# Side-chain swaps in an antibody against Immunity protein 74

The target is Immunity protein 74 from Pseudomonadota, or possibly one domain of it: MILDITRGHIKVKIGGKTVTLQGEMFFPGNDKMGFVLYRNSIKNWDEPNQDLPITPDEVDAIMDDIRNDFAKGGHTFAVE

The starting binder is an antibody Fv: VH: QVQLQESGPGLVKPSQTLSLTCSFSGFSITEKGTNAGWIRQPSGKGLEWLAYIFRNDNTLYNPSLKSRLTISKDTSKNQVSLKITSVTAADTAVYFCAREYEDKIDYWGQGTLVTVSS VL: DIQMTQSTSSLSASVGDRVTITCRASQRITDLVAWYQQKPGKAVKLLIYYIDKLQSGVPSRFSGSGSGTDYTLTISSLQQEDFATYFCQQSYSVSVTFGQGTKLEIK

Predicted complex (target, then binder):
Amino acid sequence: MILDITRGHIKVKIGGKTVTLQGEMFFPGNDKMGFVLYRNSIKNWDEPNQDLPITPDEVDAIMDDIRNDFAKGGHTFAVE
Amino acid sequence: QVQLQESGPGLVKPSQTLSLTCSFSGFSITEKGTNAGWIRQPSGKGLEWLAYIFRNDNTLYNPSLKSRLTISKDTSKNQVSLKITSVTAADTAVYFCAREYEDKIDYWGQGTLVTVSS
Amino acid sequence: DIQMTQSTSSLSASVGDRVTITCRASQRITDLVAWYQQKPGKAVKLLIYYIDKLQSGVPSRFSGSGSGTDYTLTISSLQQEDFATYFCQQSYSVSVTFGQGTKLEIK
């Protein structure tokens, strides 16, 4: 579940844990947005779970959650 | 050393277009995660955000001023420019250029005073 | 649009005092609150970002806190060089807004 989207990050909650993912927001016009997520920013959960790594299956779940949410609004999502 | 330097006309007559340029050094305005923008401060007043320009040339404007603002960049010169059309005395302010990175404005220029007067 | 309100426009304090400056958002926001220092004749300086993160090179006497709609900047022991105007900022929406500023005057 996306909790927050800013010009520089997306905050997502999955399985009771929260993660803040770095990237860049864009405004292509017509009240749509684009976001480019930095793949190398996906490392650890936010506090209090910062000592736990994000597993590959959890990364996939996070990505799918974001892609599905963006698709509902007609927004663009990419990963670099 | 990261530096931002504003250049502006100093004095502009009412109804004219105000043009500002910011020169950046110590980083490239094409770097990932870097937004460049403008903020102004009328004398004795608070800060008012005007615009951002993004790495891909997308723009974001203060909604109350959007019809009069144009932000642009020249990547070959590492410069960002702002135009404000149809100026009035209300546009008299110190104008700052700024870098936003990771949702924070971590570098500001020193500002340039622009006065709108007959 | 989210307004940021600094209800105190001017505050007087002595060197060594603990000073707290407050900022209220017009709706609940999450972690995109920053604090800036403006001194006459100098570039504006970022102090605090993400509510409570200290910017590199900023003295540790500065701290930030808050949640929901209420946010604070604290100077734990006021120094002579802390005479300045302080602004809060939000970036939660697709636009940026600043508080009106609090001018800190040293007695």

Nothing here has been tested at the bench: the structures and all changes in binding are computed predictions. Residues are numbered sequentially along each chain, not by an antibody scheme.

The site spans several target strands and adjoining loops. Target Arg7 sits on a short loop between Thr6 and Gly8, where both antibody chains meet it. The heavy chain also reaches the target's acidic Glu24 and Glu80 and its aromatic Phe26, Phe27 and Tyr38. The light chain shares target Phe27 and covers Asp4, His9 and Lys11. Each mutant is made from, and compared with, the best design so far, called the working design.

Mutant 1. The swaps are heavy-chain N58S and light-chain S93L. The asparagine, in CDR-H2, lies against target Phe26 and Phe27 and hydrogen-bonds to the Phe27 backbone, while the serine, in CDR-L3, grazes target Arg7. Predicted affinity rises, and both swaps are kept. Heavy-chain Ser58 retains the Phe27 contacts, and light-chain Leu93 meets target Met25 and bonds to Arg7 through its backbone. The added nonpolar contact may help, but neither swap can be credited alone.

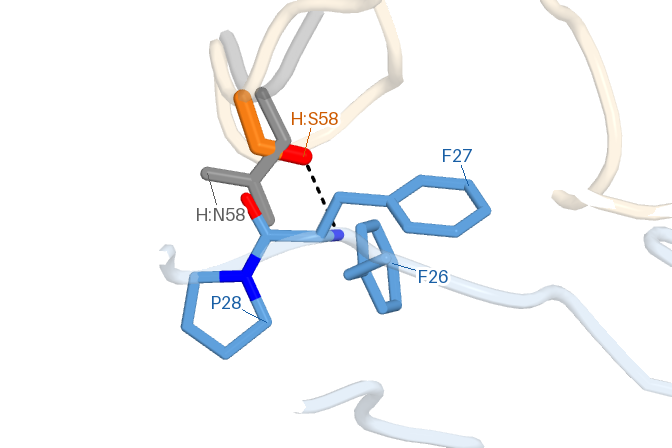
Heavy-chain N58S beside target Phe26, Phe27 and Pro28, with the old side chain gray, the new one orange and target residues blue. Only one of the repeated predictions is pictured each time, with dashes for its possible hydrogen bonds; the text counts only contacts that most of the models share.

Mutant 2. Heavy-chain K32R comes with light-chain V94T. The CDR-H1 lysine rests on target Tyr38 and forms a salt bridge with Glu80; the CDR-L3 valine touches target Phe27. The pair raises predicted affinity and joins the working design. Arginine and threonine make the same contacts as their predecessors, so the contacts leave the gain unexplained.

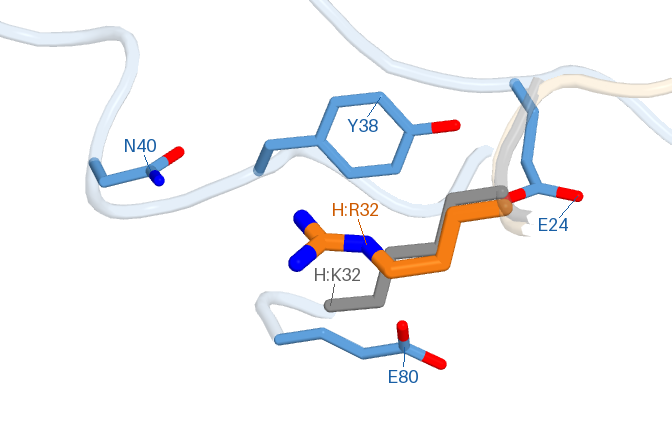
Heavy-chain K32R with target Glu24, Tyr38, Asn40 and Glu80.

Mutant 3. The light chain takes I51A and L93S. Its Ile51, in CDR-L2, has no lasting contact with the target, whereas its Leu93 touches target Met25 and bonds to Arg7. Predicted affinity holds about level, and the working design stands. Serine keeps the backbone bond to Arg7 but loses Met25, which suggests that the leucine's packing matters little.

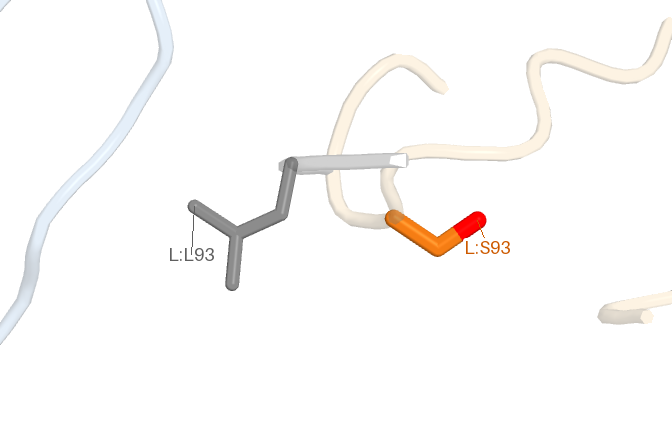
Light-chain L93S, with the old binder laid onto the new pose and no target residue near enough to draw.

Mutant 4. Both swaps, G33M and S58D, are in the heavy chain. The CDR-H1 glycine uses its backbone to bond with target Glu24 and Tyr38, and the serine contacts target Phe27. Predicted affinity falls, so neither is kept. Aspartate preserves the serine's contacts. Methionine lies against target Gln22, Glu24 and Tyr38, but the backbone bond to Tyr38 is gone. A bulky side chain may disturb a loop that glycine lets sit close, though the aspartate could also contribute.

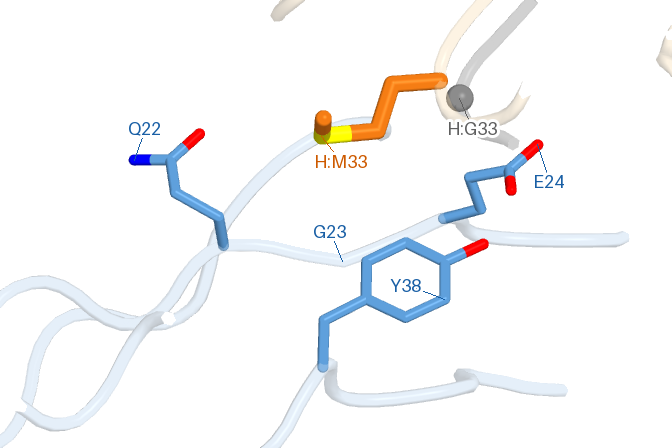
Heavy-chain G33M with target Gln22, Gly23, Glu24 and Tyr38.

Mutant 5. A single swap, light-chain L32A, shortens a CDR-L1 residue that leans on target Thr6. The result is a rise in predicted affinity, and the alanine is carried forward. It only brushes Thr6, but light-chain Thr30 now meets target Asp4 and Thr6, and light-chain Asp31 hydrogen-bonds to target His9, which loses its bond to heavy-chain Asp103. Removing bulk probably lets the neighboring loop residues settle against the target.

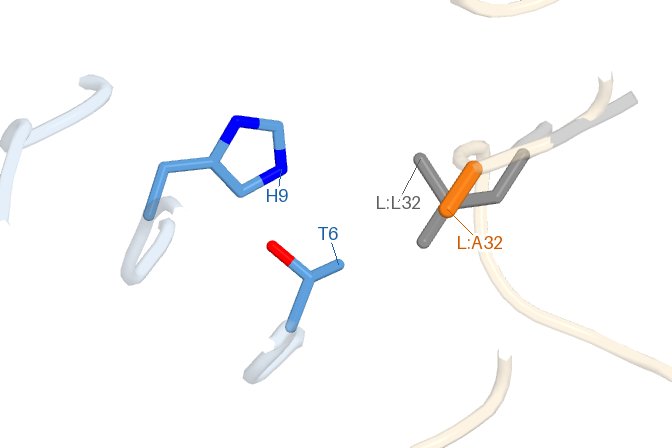
Light-chain L32A with target Thr6 and His9.

Mutant 6. Heavy-chain F54L and E102Y are made together. The CDR-H2 phenylalanine touches target Arg7, Phe26 and Phe27, while the CDR-H3 glutamate hardly reaches target Gln22. Predicted affinity rises, making this the working design. Leucine keeps only Phe27, but tyrosine spreads across target Gly8, Gln22 and Tyr38. Heavy-chain Arg55 trades its salt bridge to target Glu80 for a hydrogen bond to Tyr38, and heavy-chain Asn56 bonds to the target Met25 backbone. The new ring plausibly fills an underused patch, although its share of the gain is not isolated.

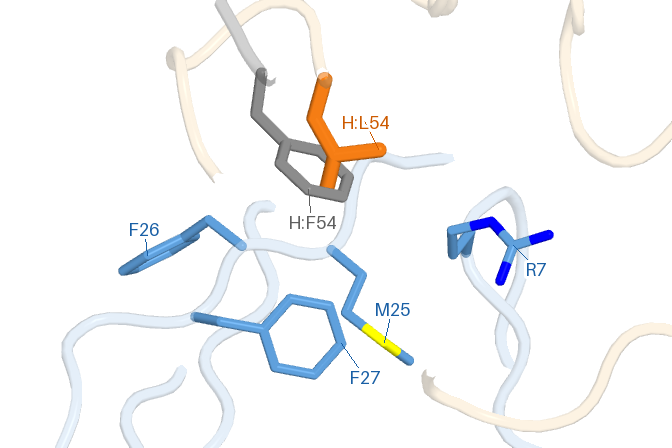
Heavy-chain F54L with target Arg7, Met25, Phe26 and Phe27.

Mutant 7. Y52H and Y102Q replace two heavy-chain tyrosines. The first, in CDR-H2, flanks target Arg7, and the second covers target Gly8, Gln22 and Tyr38. With these swaps predicted affinity falls, and both tyrosines stay. Histidine scarcely meets Arg7, and glutamine offers just a hydrogen bond to Gln22. Lost packing at either position could account for the decline.

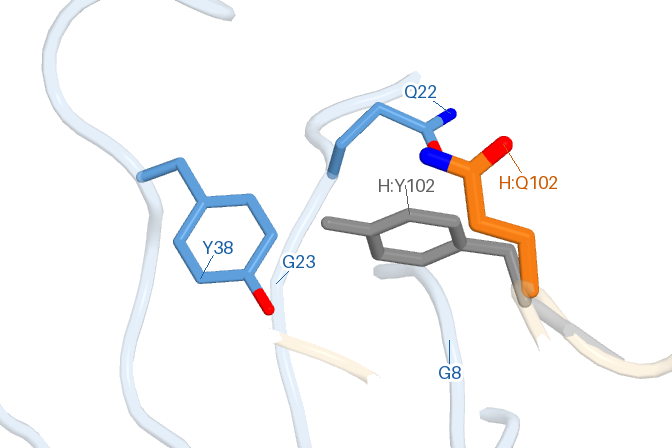
Heavy-chain Y102Q with target Gly8, Gln22, Gly23 and Tyr38.

Mutant 8. Light-chain S91L and T94I both lie in CDR-L3, where the serine hydrogen-bonds to target Arg7 and the threonine touches target Phe27. Predicted affinity drops, and the mutant is set aside. Isoleucine still reaches Phe27, but a leucine side chain cannot hydrogen-bond, and heavy-chain Tyr52 also loses contact with Arg7. A poorer fit around that arginine is a likely cause.

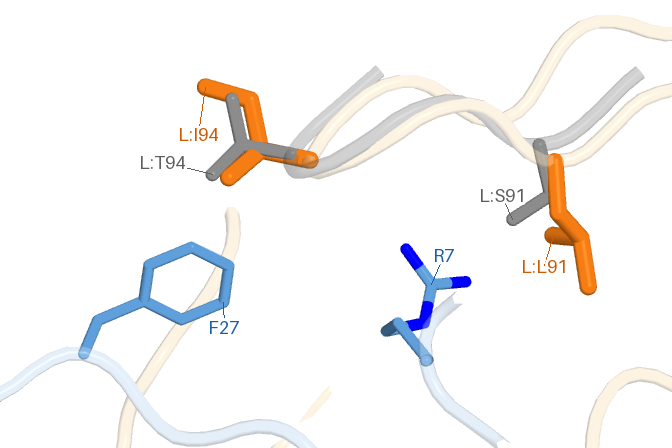
Light-chain S91L and T94I with target Arg7 and Phe27.

Mutant 9. The heavy chain receives R32Y and R55T. Its Arg32 pairs with target Glu80, its Arg55 in CDR-H2 pairs with target Glu24, and both contact target Tyr38. A fall in predicted affinity follows, so the arginines remain. The new tyrosine still rests on Tyr38, but threonine barely reaches Glu24, and both salt bridges vanish. This acidic part of the target seems to favor a long, positively charged partner.

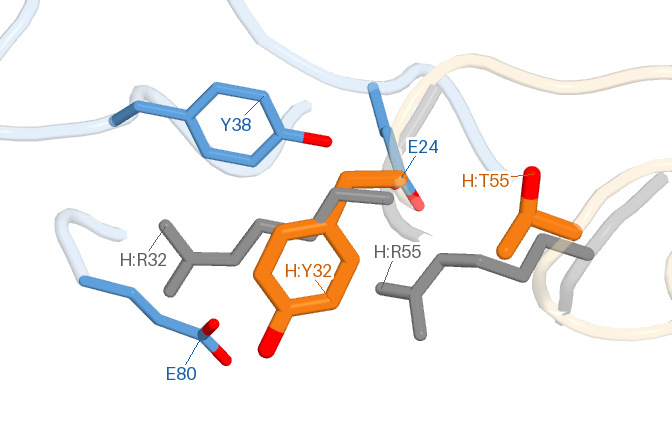
Heavy-chain R32Y and R55T with target Glu24, Tyr38 and Glu80.

Mutant 10. Heavy-chain R32K is paired with light-chain T30N. The arginine contacts target Tyr38 and Glu80, and the CDR-L1 threonine touches target Thr6. Predicted affinity is essentially unchanged, and neither swap is adopted. Lysine keeps Tyr38 without the salt bridge, while asparagine keeps Thr6 and adds a bond to the target Ile5 backbone. Either the changes offset each other or both are minor.

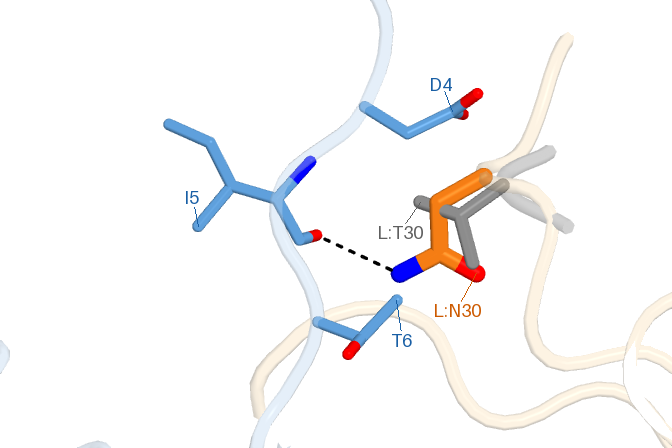
Light-chain T30N with target Asp4, Ile5 and Thr6.

Mutant 11. Heavy-chain E100Q and light-chain V96Y alter two neighbors of target Arg7. The CDR-H3 glutamate forms a salt bridge with it, and the CDR-L3 valine only skims it. Predicted affinity falls sharply, and the working design stays. The new tyrosine lies against Arg7 and hydrogen-bonds to it, but glutamine makes little contact and heavy-chain Tyr52 loses its hold there. Neutral contacts probably cannot replace the charge pair, though crowding by the new ring may also hurt.

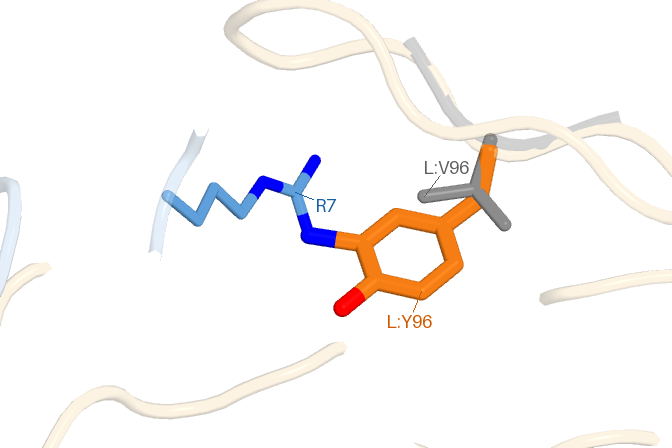
Light-chain V96Y with target Arg7.

Mutant 12. This mutant combines heavy-chain R55N with light-chain D31K. The arginine engages target Glu24 and Tyr38. The CDR-L1 aspartate sits against the like-charged target Asp4, bonds to His9 and forms a salt bridge with Lys11. Predicted affinity goes down, and both swaps are discarded. Asparagine merely touches Glu24, while lysine lies against target His9 and bonds to Thr20. Each swap costs a salt bridge, and those losses may outweigh any relief from repulsion near Asp4.

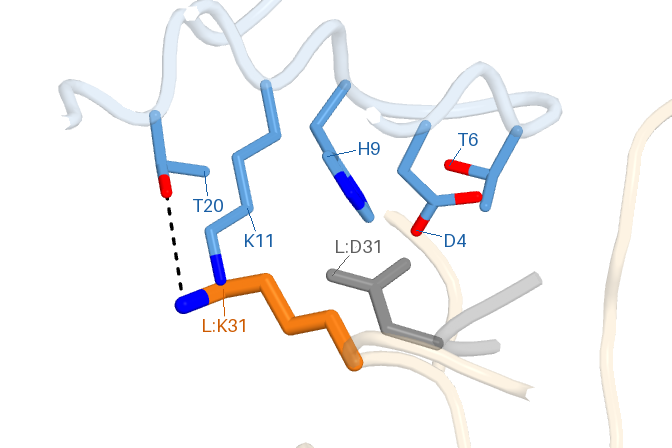
Light-chain D31K with target Asp4, Thr6, His9, Lys11 and Thr20.

Mutant 13. Heavy-chain Y52L and Y102F change the tyrosine beside target Arg7 and the one over target Gly8, Gln22 and Tyr38. There is no clear shift in predicted affinity, so the tyrosines are retained. Leucine still presses on Arg7, and phenylalanine covers target Gln22, Gly23 and Tyr38. Set beside mutant 7, this suggests that both positions rely on packing surface more than on a hydroxyl group.

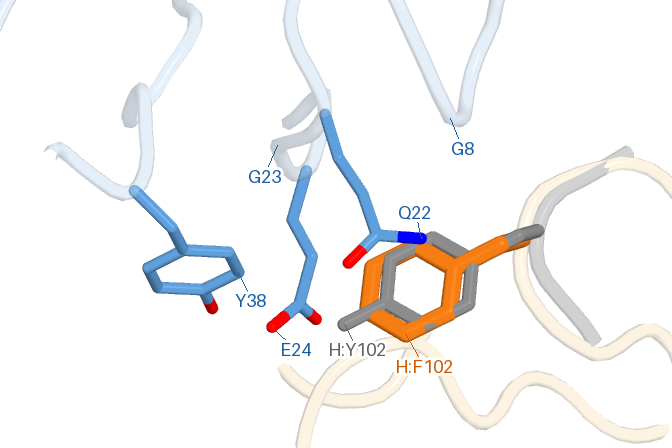
Heavy-chain Y102F with target Gly8, Gln22, Gly23, Glu24 and Tyr38.

Mutant 14. The swaps are heavy-chain E100R and D103Q, both in CDR-H3. The glutamate pairs with target Arg7, and the aspartate hydrogen-bonds to target Thr6 and the backbone of Arg7 and Gly8. Predicted affinity falls steeply, and neither is kept. The mutant cannot be placed reliably on the target, so its contacts are unknown. Putting a positive charge by Arg7 while removing the carboxylate that grips its loop would plausibly undo the center of the interface.

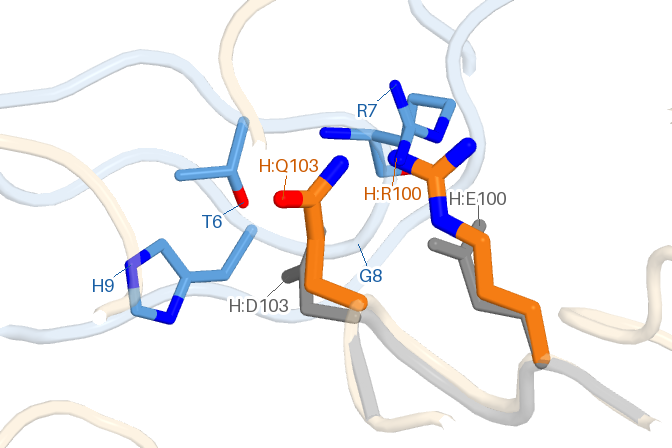
Heavy-chain E100R and D103Q, laid onto the earlier design's pose, with target Thr6, Arg7, Gly8 and His9.

Mutant 15. Heavy-chain N56F replaces a CDR-H2 asparagine that bonds to the target Met25 backbone and touches Phe26. Predicted affinity stays about where it was, as does the working design. The ring contacts target Glu24, Phe26 and Val36 but gives up the hydrogen bond, apparently an even trade.

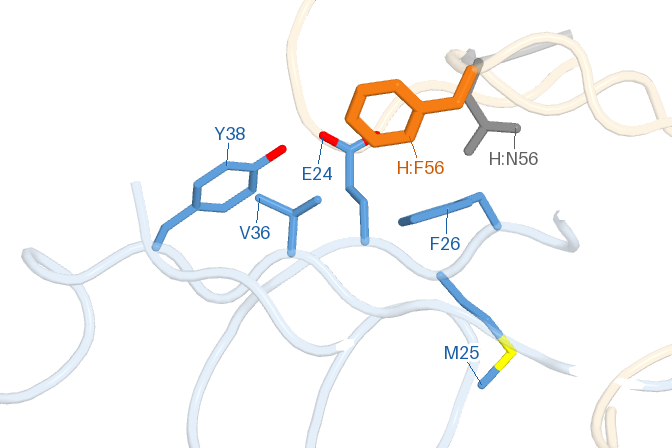
Heavy-chain N56F with target Glu24, Met25, Phe26, Val36 and Tyr38.

Mutant 16. Heavy-chain S58D returns, now with light-chain I29F. The serine touches target Phe27 and bonds to its backbone; the CDR-L1 isoleucine grazes target Asp4. The pair leaves predicted affinity much the same and is not carried forward. Both new residues repeat the old contacts. Since aspartate is tolerated here, heavy-chain G33M becomes the likelier cause of the fall in mutant 4.

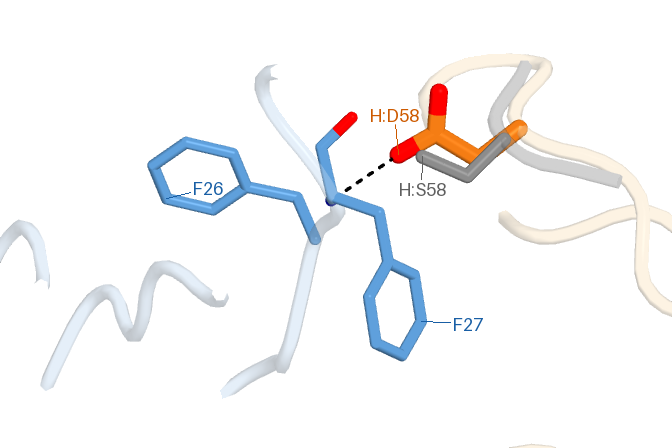
Heavy-chain S58D with target Phe26 and Phe27.

Mutant 17. On its own, heavy-chain Y102G removes the side chain lying across target Gly8, Gln22 and Tyr38. Predicted affinity falls, and the tyrosine stays. Glycine makes no stable contact with the target. This single swap supports the idea that the ring's packing matters, although glycine may also loosen the loop.

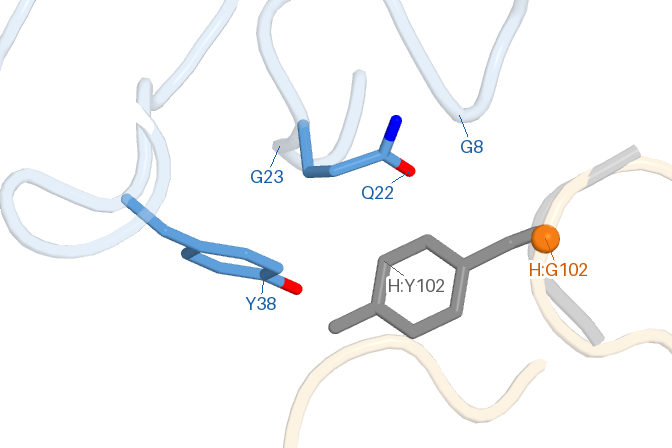
Heavy-chain Y102G with target Gly8, Gln22, Gly23 and Tyr38.

Mutant 18. Light-chain L93Y enlarges the residue that touches target Met25 and bonds through its backbone to target Arg7. Predicted affinity hardly moves, so leucine remains. Tyrosine keeps the bond and reaches target Met33 in place of Met25. Serine, leucine and tyrosine can all supply this backbone contact, which may explain the position's tolerance.

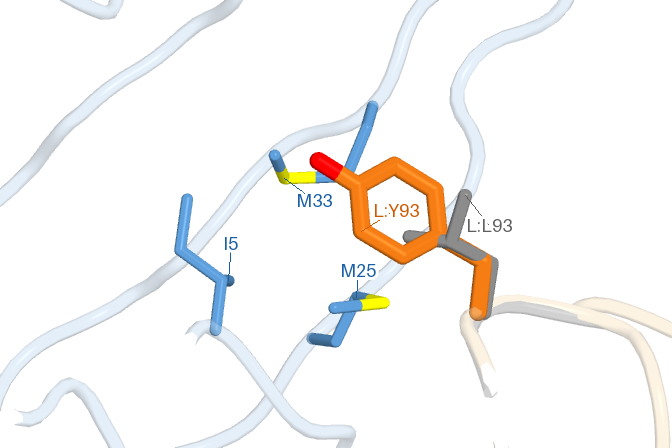
Light-chain L93Y with target Ile5, Met25 and Met33.

The best design overall is mutant 6: VH: QVQLQESGPGLVKPSQTLSLTCSFSGFSITERGTNAGWIRQPSGKGLEWLAYILRNDSTLYNPSLKSRLTISKDTSKNQVSLKITSVTAADTAVYFCAREYYDKIDYWGQGTLVTVSS VL: DIQMTQSTSSLSASVGDRVTITCRASQRITDAVAWYQQKPGKAVKLLIYYIDKLQSGVPSRFSGSGSGTDYTLTISSLQQEDFATYFCQQSYLTSVTFGQGTKLEIK

It carries heavy-chain K32R, F54L, N58S and E102Y, with light-chain L32A, S93L and V94T. Its predicted affinity is far above that of the starting binder, and its interface is modelled with confidence.

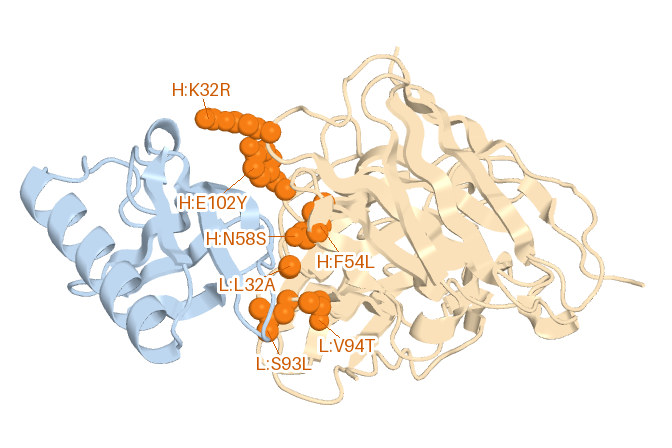
The whole final complex, with the target pale blue, the binder pale orange and side chains that differ from the start shown as orange spheres.

Above all, the predictions favor acidic partners for the target loop around Arg7: heavy-chain Glu100 for the arginine's charge and heavy-chain Asp103 for the loop's backbone. Both of the largest falls involve replacing Glu100, each time alongside another swap. Around this center, the favored residues are a small hydrogen-bonding serine at light-chain 91 and a tyrosine or leucine for packing at heavy-chain 52.

Farther out, the predictions favor an aromatic ring at heavy-chain 102 over target Gln22 and Tyr38, and alanine over leucine at light-chain 32. Paired swaps also point to heavy-chain Arg55 facing target Glu24, light-chain Asp31 facing target Lys11, and perhaps arginine or lysine at heavy-chain 32. Heavy-chain 56 and 58 and light-chain 93 accept varied side chains. The changes to avoid are neutralizing or reversing the charges opposite target Arg7, Glu24 and Lys11, stripping the ring from heavy-chain 102, and probably adding bulk at heavy-chain 33 or light-chain 91.